Client: This site mixes greasy side chains with arginines and glutamates, so a binder has to cover nonpolar surface without stranding charges. The target is a DUF3775 domain-containing protein from Pseudomonadota, possibly just one domain of it, and the design is a 67-residue minibinder.

Target sequence: MLKALRTEDALAIAEVSRRRSRDEQAMAQYLGIGRGRAPVKEAPLEGTLLRRSDALDLEAFESEERQRLEAAIAQLSPEARRELIALIWLVQRPLLSFEAALRRTRRIPQTAQTSYLMGIRLERYIAEGLCKLGRSGA

Starting binder: QRERIRRAYERIKREISAQILIFLFFISSSSDSESESESESESSAGIDPESFKENLKFLFFLKRLLQ

Consultant: Every structure and binding outcome here is computed, with no measurement behind it. Mutations always refer to the binder, and each variant is compared with the working design, the best so far.

Client: Take I12R+F58Y+R64K. Ile12 rests on target Phe61, Phe58 meets target Ala28, Ile33 and Phe61, and Arg64 grazes target Glu46. True or false: this would cost predicted binding.

Consultant: False; predicted binding is retained, and the starting design stays. Arg12 forms a salt bridge with target Glu24 but sits near target Arg66, so attraction and repulsion may cancel. Tyr58 keeps the packing and hydrogen-bonds to Glu24's backbone, while Lys64 finds no lasting partner.

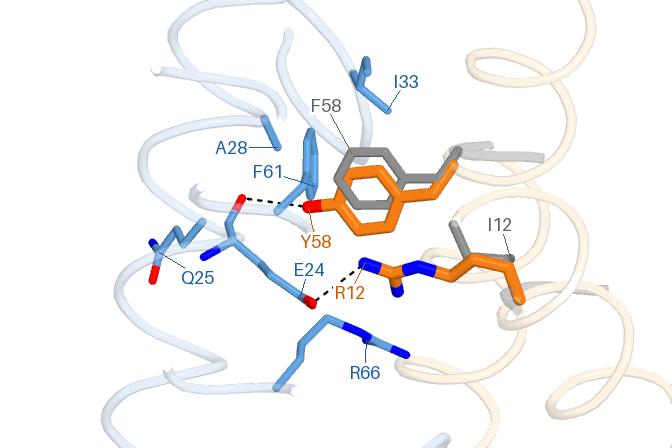
F58Y and I12R near target Glu24, Ala28, Ile33, Phe61 and Arg66, with old side chains gray, new ones orange and target residues blue. Only one of the repeated predictions is pictured each time, with dashes for its possible hydrogen bonds; the discussion ignores those that don't recur across predictions.

Client: In L21E+L62P, Leu21 lies against target Pro109 and Leu62 brushes target Phe61. Does this variant show enhanced predicted affinity?

Consultant: No, greatly diminished, with no reliable bound arrangement. Proline could disrupt the binder's third helix, and glutamate puts charge at a nonpolar contact. Either might be responsible.

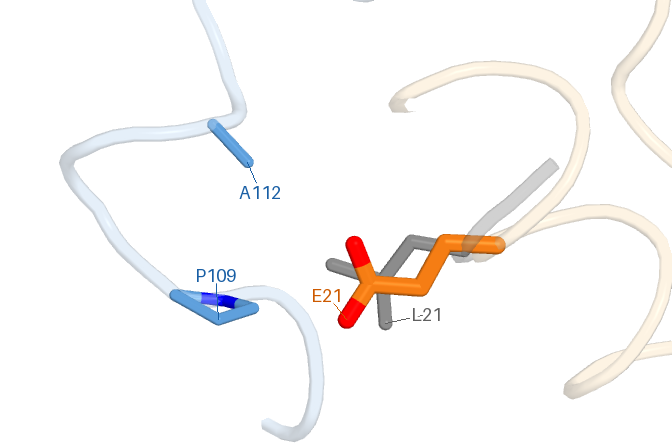
L21E beside target Pro109 and Ala112.

Client: What does F25H+K57V do to binding? Phe25 leans on target Arg107, and Lys57 skims the target loop from Ile33 to Arg35.

Consultant: Nothing notable; predicted binding holds steady, so neither is adopted. His25 only grazes target Arg107 and Pro109, while Val57 settles against target Ile33. One contact may be compensating for the other.

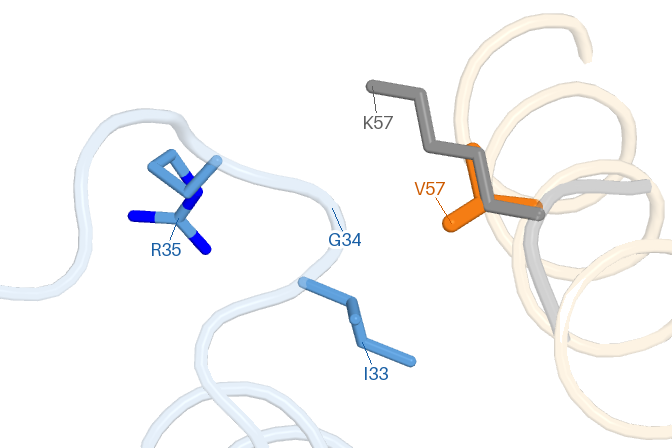
K57V beside target Ile33, Gly34 and Arg35.

Client: Could you estimate whether E54Q+L62F strengthens, weakens or preserves binding? Glu54 has a salt bridge with target Arg121, and Leu62 hardly reaches target Phe61.

Consultant: Strengthens, by this prediction, and both enter the working design. Gln54 gives up the salt bridge, while Phe62 packs against target Leu58 and Phe61. The larger ring plausibly covers that nonpolar patch better, though the two mutations aren't separated.

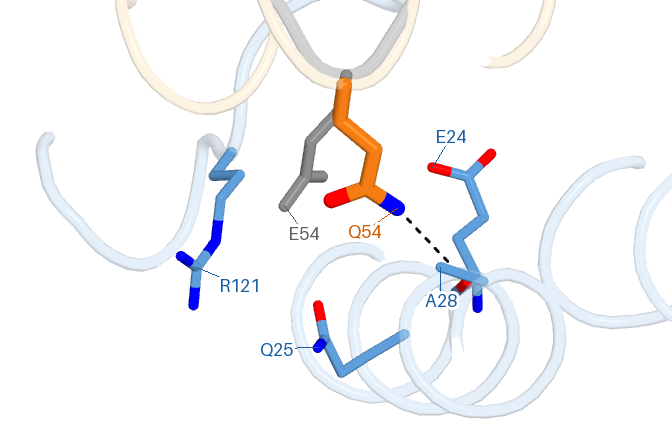
E54Q with target Glu24, Gln25, Ala28 and Arg121.

Client: Consider S44E+D48H+K53R. Ser44 brushes target Gln92, and Lys53 has no regular partner. Asp48 lies against target Ile120 and hydrogen-bonds to Tyr125 and the Arg121 backbone. True or false: predicted binding would suffer.

Consultant: True, predicted binding falls sharply, and the binder has no dependable placement. I suspect D48H, since a bulkier, mostly neutral ring may not reproduce aspartate's hydrogen bonds, but the other mutations could contribute.

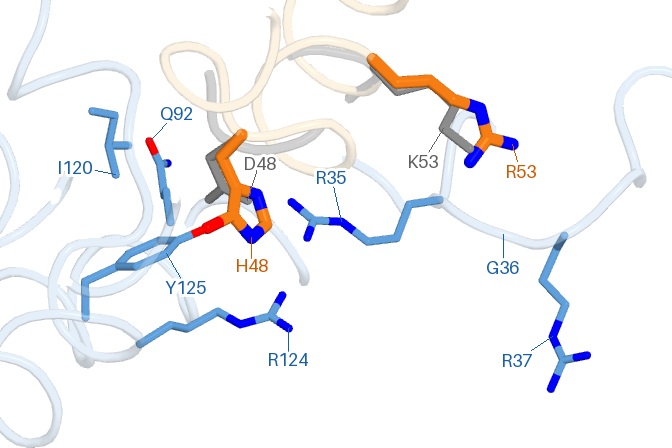
D48H and K53R with target Arg35, Gln92, Ile120, Arg124 and Tyr125.

Client: With E36L+F61M, Glu36 has no stable contact and the binder's Phe61 touches target Leu31. Is predicted affinity enhanced?

Consultant: No, comparable, and the working design stands. Leu36 stays uninvolved and Met61 still reaches target Leu31, suggesting that this contact can be made without an aromatic ring.

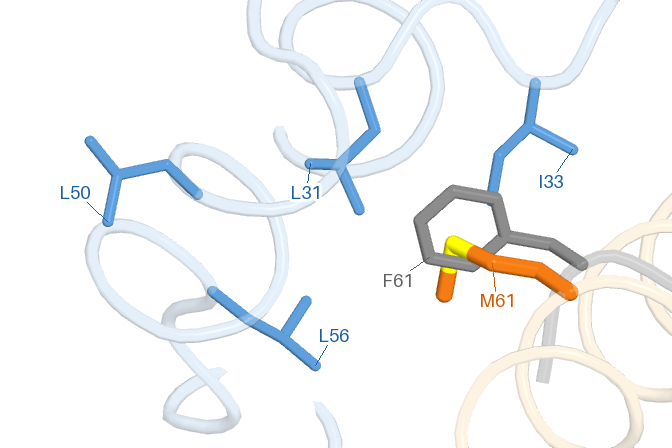
F61M among target Leu31, Ile33, Leu50 and Leu56.

Client: What does I22L+F23H do? Ile22 sits against target Trp89, Ile108 and Tyr116, while Phe23 makes no consistent target contact.

Consultant: It strengthens predicted binding, and both are carried forward. Leu22 keeps those partners and adds target Ile85 and Ala112; His23 remains unengaged. Leucine branches farther from the backbone and may fit this hydrophobic pocket better, although an indirect effect of His23 is possible.

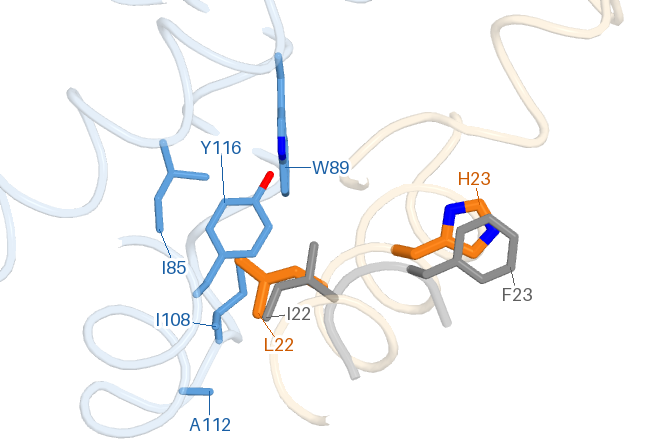
I22L and F23H with target Ile85, Trp89, Ile108, Ala112 and Tyr116.

Client: What is your estimate for Q1V+E15Y+S31E? Gln1 hydrogen-bonds to the backbone of target Ser53 and Leu56. Glu15 pairs with target Arg66 and touches Met118 and Gly119. Ser31 has no steady partner.

Consultant: Binding weakens, by this estimate. Val1 loses the hydrogen bonds, Tyr15 keeps the packing but loses the salt bridge, and Glu31 contacts nothing consistently. The missing polar interactions are a reasonable explanation, with no way to divide the blame.

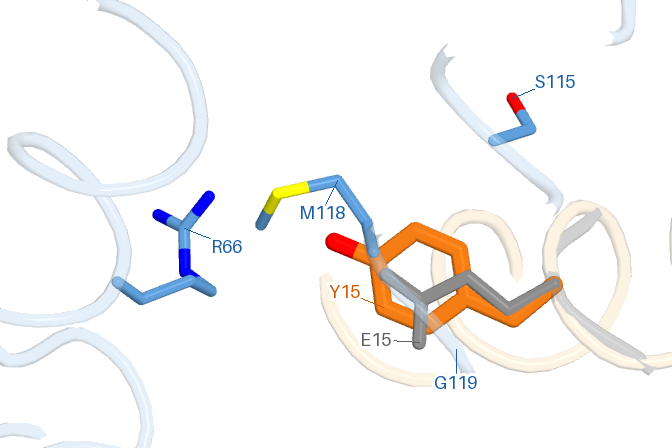
E15Y near target Arg66, Ser115, Met118 and Gly119.

Client: In A8F+F25N+K57R, Ala8 now lacks a stable contact and Phe25 covers target Arg107, Ile108 and Pro109. Lys57 touches target Ile33 and bonds to the Gly34 backbone. True or false: this would cost predicted binding.

Consultant: False; it gains predicted binding and becomes the working design. Phe8 reaches target Leu58, Phe61 and Glu62. Asn25 makes only glancing contact, and Arg57 keeps Ile33 without the hydrogen bond. Filling the space beside the first helix with a ring seems the likeliest benefit, though it isn't isolated.

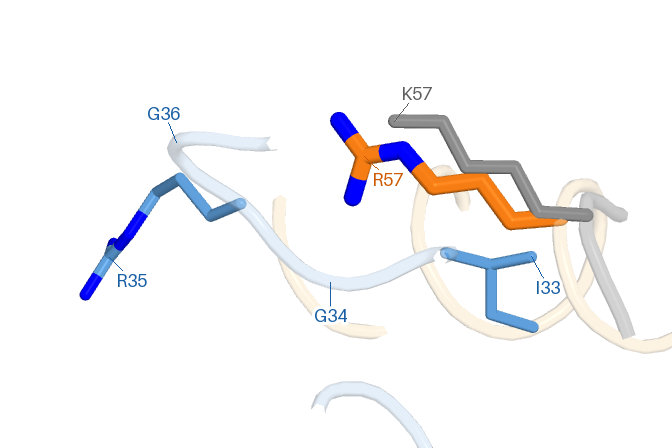
K57R along target Ile33, Gly34, Arg35 and Gly36.

Client: Does S28A+S30E enhance predicted affinity? Ser28 has no lasting contact, and Ser30 just reaches target Arg104.

Consultant: No, it is comparable, so neither is kept here. Ala28 stays out of contact, and Glu30 forms a salt bridge with target Arg93. Water may compete well enough for those charges to leave little net gain.

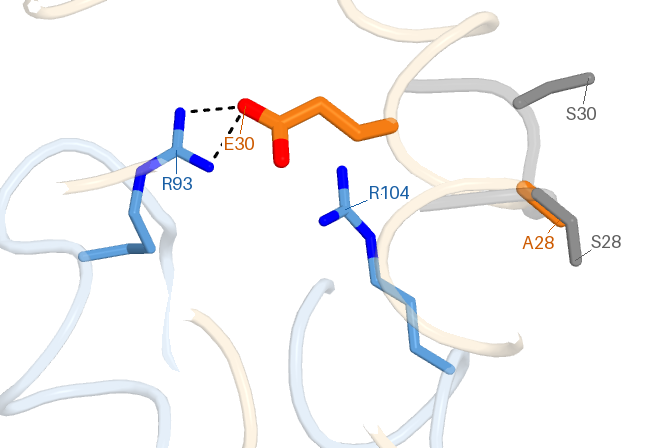
S30E and S28A near target Arg93 and Arg104, with the old binder superimposed on the new pose.

Client: What does R11Y+D32E do? Arg11 sits close to the like charge of target Arg66, and Asp32 has no regular partner.

Consultant: It greatly weakens predicted binding. Tyr11 touches and hydrogen-bonds to target Arg66, and Glu32 grazes target Arg107. The binder's Phe8 loses target Leu58 and Glu62, and its Gln19 loses target Ile120, but the contacts don't fully explain so large a drop.

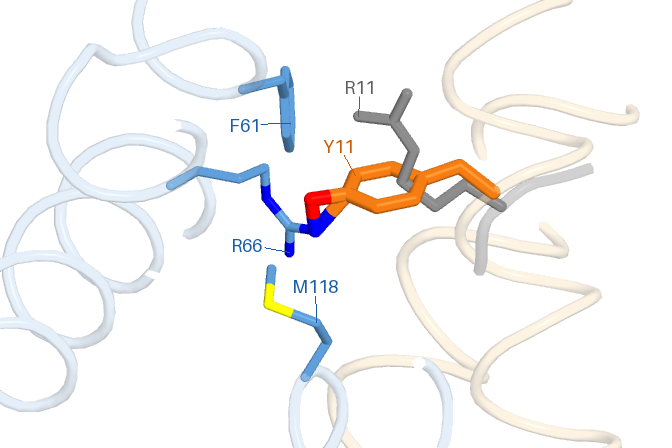
R11Y near target Phe61, Arg66 and Met118.

Client: Your estimate for Q19E+G46L? Gln19 lies against target Tyr116 and Ile120 and hydrogen-bonds to the Gly119 backbone. Gly46 bonds through its own backbone to target Gln92 and Tyr116.

Consultant: Much weaker binding is predicted, without a trustworthy bound structure. Glutamate lacks glutamine's side-chain hydrogen-bond donor and brings charge to a sheltered spot. Leucine may also crowd or reshape the binder's loop.

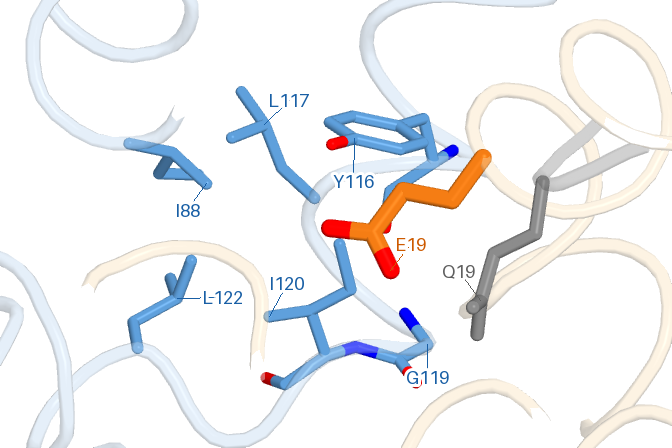
Q19E near target Tyr116, Gly119 and Ile120, with the variant superimposed on the earlier design's pose.

Client: Take I12F+E15Q+S28A. Ile12 touches target Phe61, Glu15 has its salt bridge with target Arg66, and Ser28 is unengaged. True or false: predicted binding would drop.

Consultant: False; predicted binding improves, and all three join the working design. Phe12 meets target Met27, and the binder's Phe8 shifts there too, leaving target Leu58 and Phe61. Gln15 hydrogen-bonds to Arg66 and keeps its packing, so a charge seems unnecessary. Ala28 still has no partner. The rings gathering at Met27 may help, but no mutation earns sole credit.

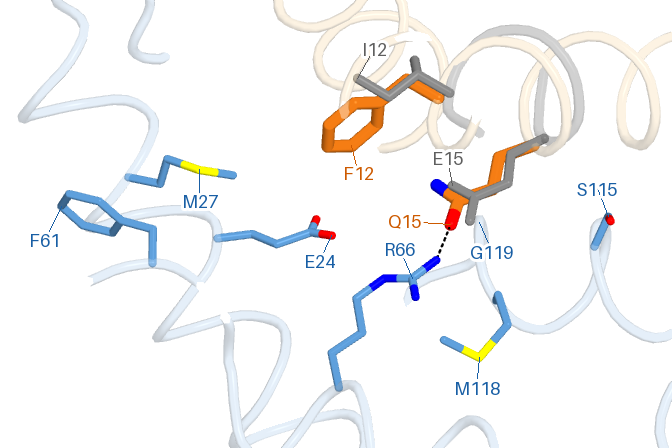
E15Q and I12F with target Glu24, Met27, Phe61, Arg66, Met118 and Gly119.

Client: In R4Y+G46F, Arg4 runs along target Leu58 and Glu59 and pairs with Glu62, while Gly46 makes its backbone bonds. Is predicted affinity enhanced?

Consultant: No, diminished. Tyr4 keeps the packing and hydrogen-bonds to target Glu59 but loses the salt bridge. Phe46 has no stable contact, the binder's Ile47 loses its bond to target Gln92, and its Asp48 loses a salt bridge with target Arg121. As with leucine, bulk at position 46 may disturb the loop.

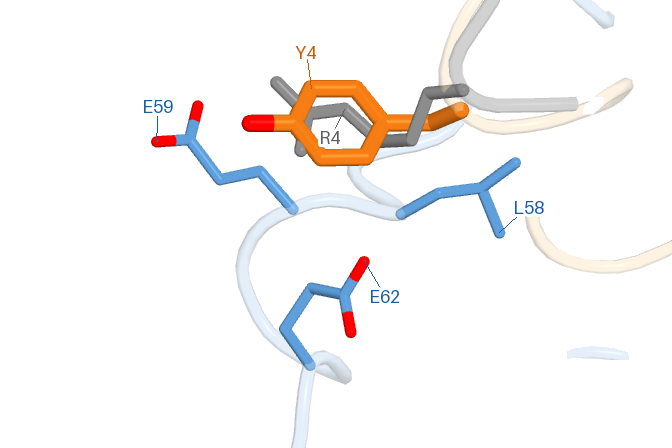
R4Y beside target Leu58, Glu59 and Glu62.

Client: What does Q19N+S29T+F62M do? Gln19 still engages target Tyr116, Gly119 and Ile120, Ser29 touches target Arg104, and Phe62 meets target Leu31 and Leu58.

Consultant: It weakens predicted binding severely, leaving no credible docked arrangement. Asparagine keeps the amide but may be too short to reach target Gly119. Losing the ring at 62 or adding a branch at 29 could also matter.

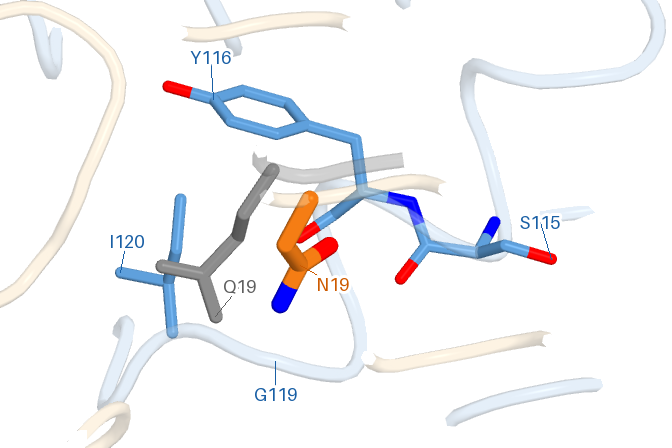
Q19N near target Ser115, Tyr116, Gly119 and Ile120.

Client: Would you estimate that N25D+S51V strengthens, weakens or preserves binding? Asn25 lightly contacts target Trp89, Arg104, Arg107 and Ile108. Ser51 hydrogen-bonds to the backbone and side chain of target Arg121.

Consultant: Weakens greatly, by this estimate, with no convincing bound position. Valine lacks the hydroxyl and adds bulk, which makes it my main suspect. Position 25 has accepted varied neutral residues, but a negative charge there may also be costly.

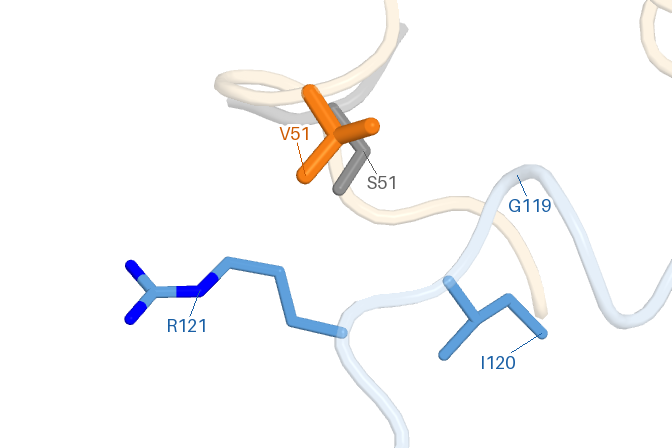
S51V beside target Gly119, Ile120 and Arg121.

Client: Consider Q1M+R57I. Gln1 bonds to the backbone of target Ser53 and Leu56, and Arg57 lies along target Ile33 and Arg35. True or false: this would cost predicted binding.

Consultant: True, predicted binding declines. Met1 trades the hydrogen bonds for contact with target Leu58, and Ile57 keeps only target Ile33. Since valine was tolerated at 57 and both variants replacing Gln1 fared worse, the lost amide is the likelier cause.

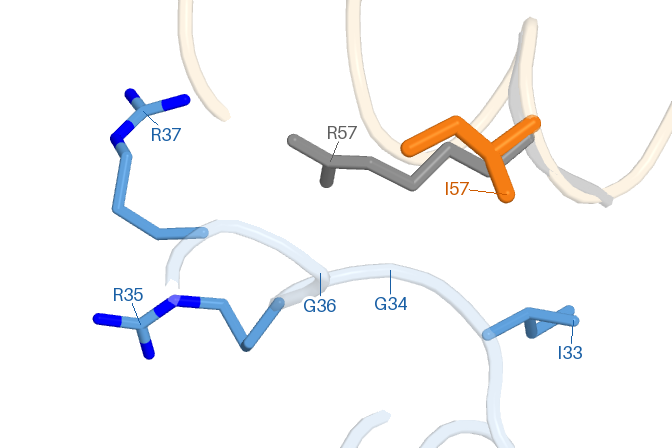
R57I along target Ile33, Gly34, Arg35, Gly36 and Arg37.

Client: Which design comes out best overall?

Consultant: The working design that took on I12F+E15Q+S28A, with far stronger predicted binding than the start and a confidently modelled interface. It also carries E54Q+L62F, I22L+F23H and A8F+F25N+K57R.

Final binder: QRERIRRFYERFKRQISAQILLHLNFIASSSDSESESESESESSAGIDPESFKQNLRFLFFFKRLLQ

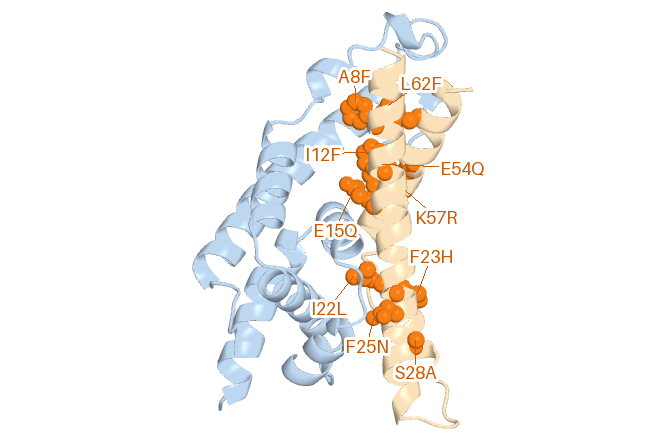
The final complex, with the target pale blue, the binder pale orange and side chains that differ from the start as orange spheres.

Client: So what does this target want from a binder?

Consultant: The predictions favor nonpolar coverage in two regions. Binder Leu22 fills the pocket around target Trp89 and Tyr116, with Phe26 alongside. Phenylalanines at binder positions 8, 12, 58 and 62 cover the surface around target Met27, Leu31, Ile33 and Leu58, while 61 can be phenylalanine or methionine.

They also favor well-placed polar groups on the binder: Gln1 and Gln19 for the target's backbone, Gln15 for target Arg66, arginines at 4 and 11 for target Glu62, and Asp48 and Ser51 for target Arg121. Glycine at 46 appears to let the loop bond to target Gln92 and Tyr116.

They argue against bulk at 46, shortening or charging Gln19, stripping those polar groups, and proline in the third helix. An extra salt bridge need not help. Because the mutations came in groups, each single-position preference remains an inference.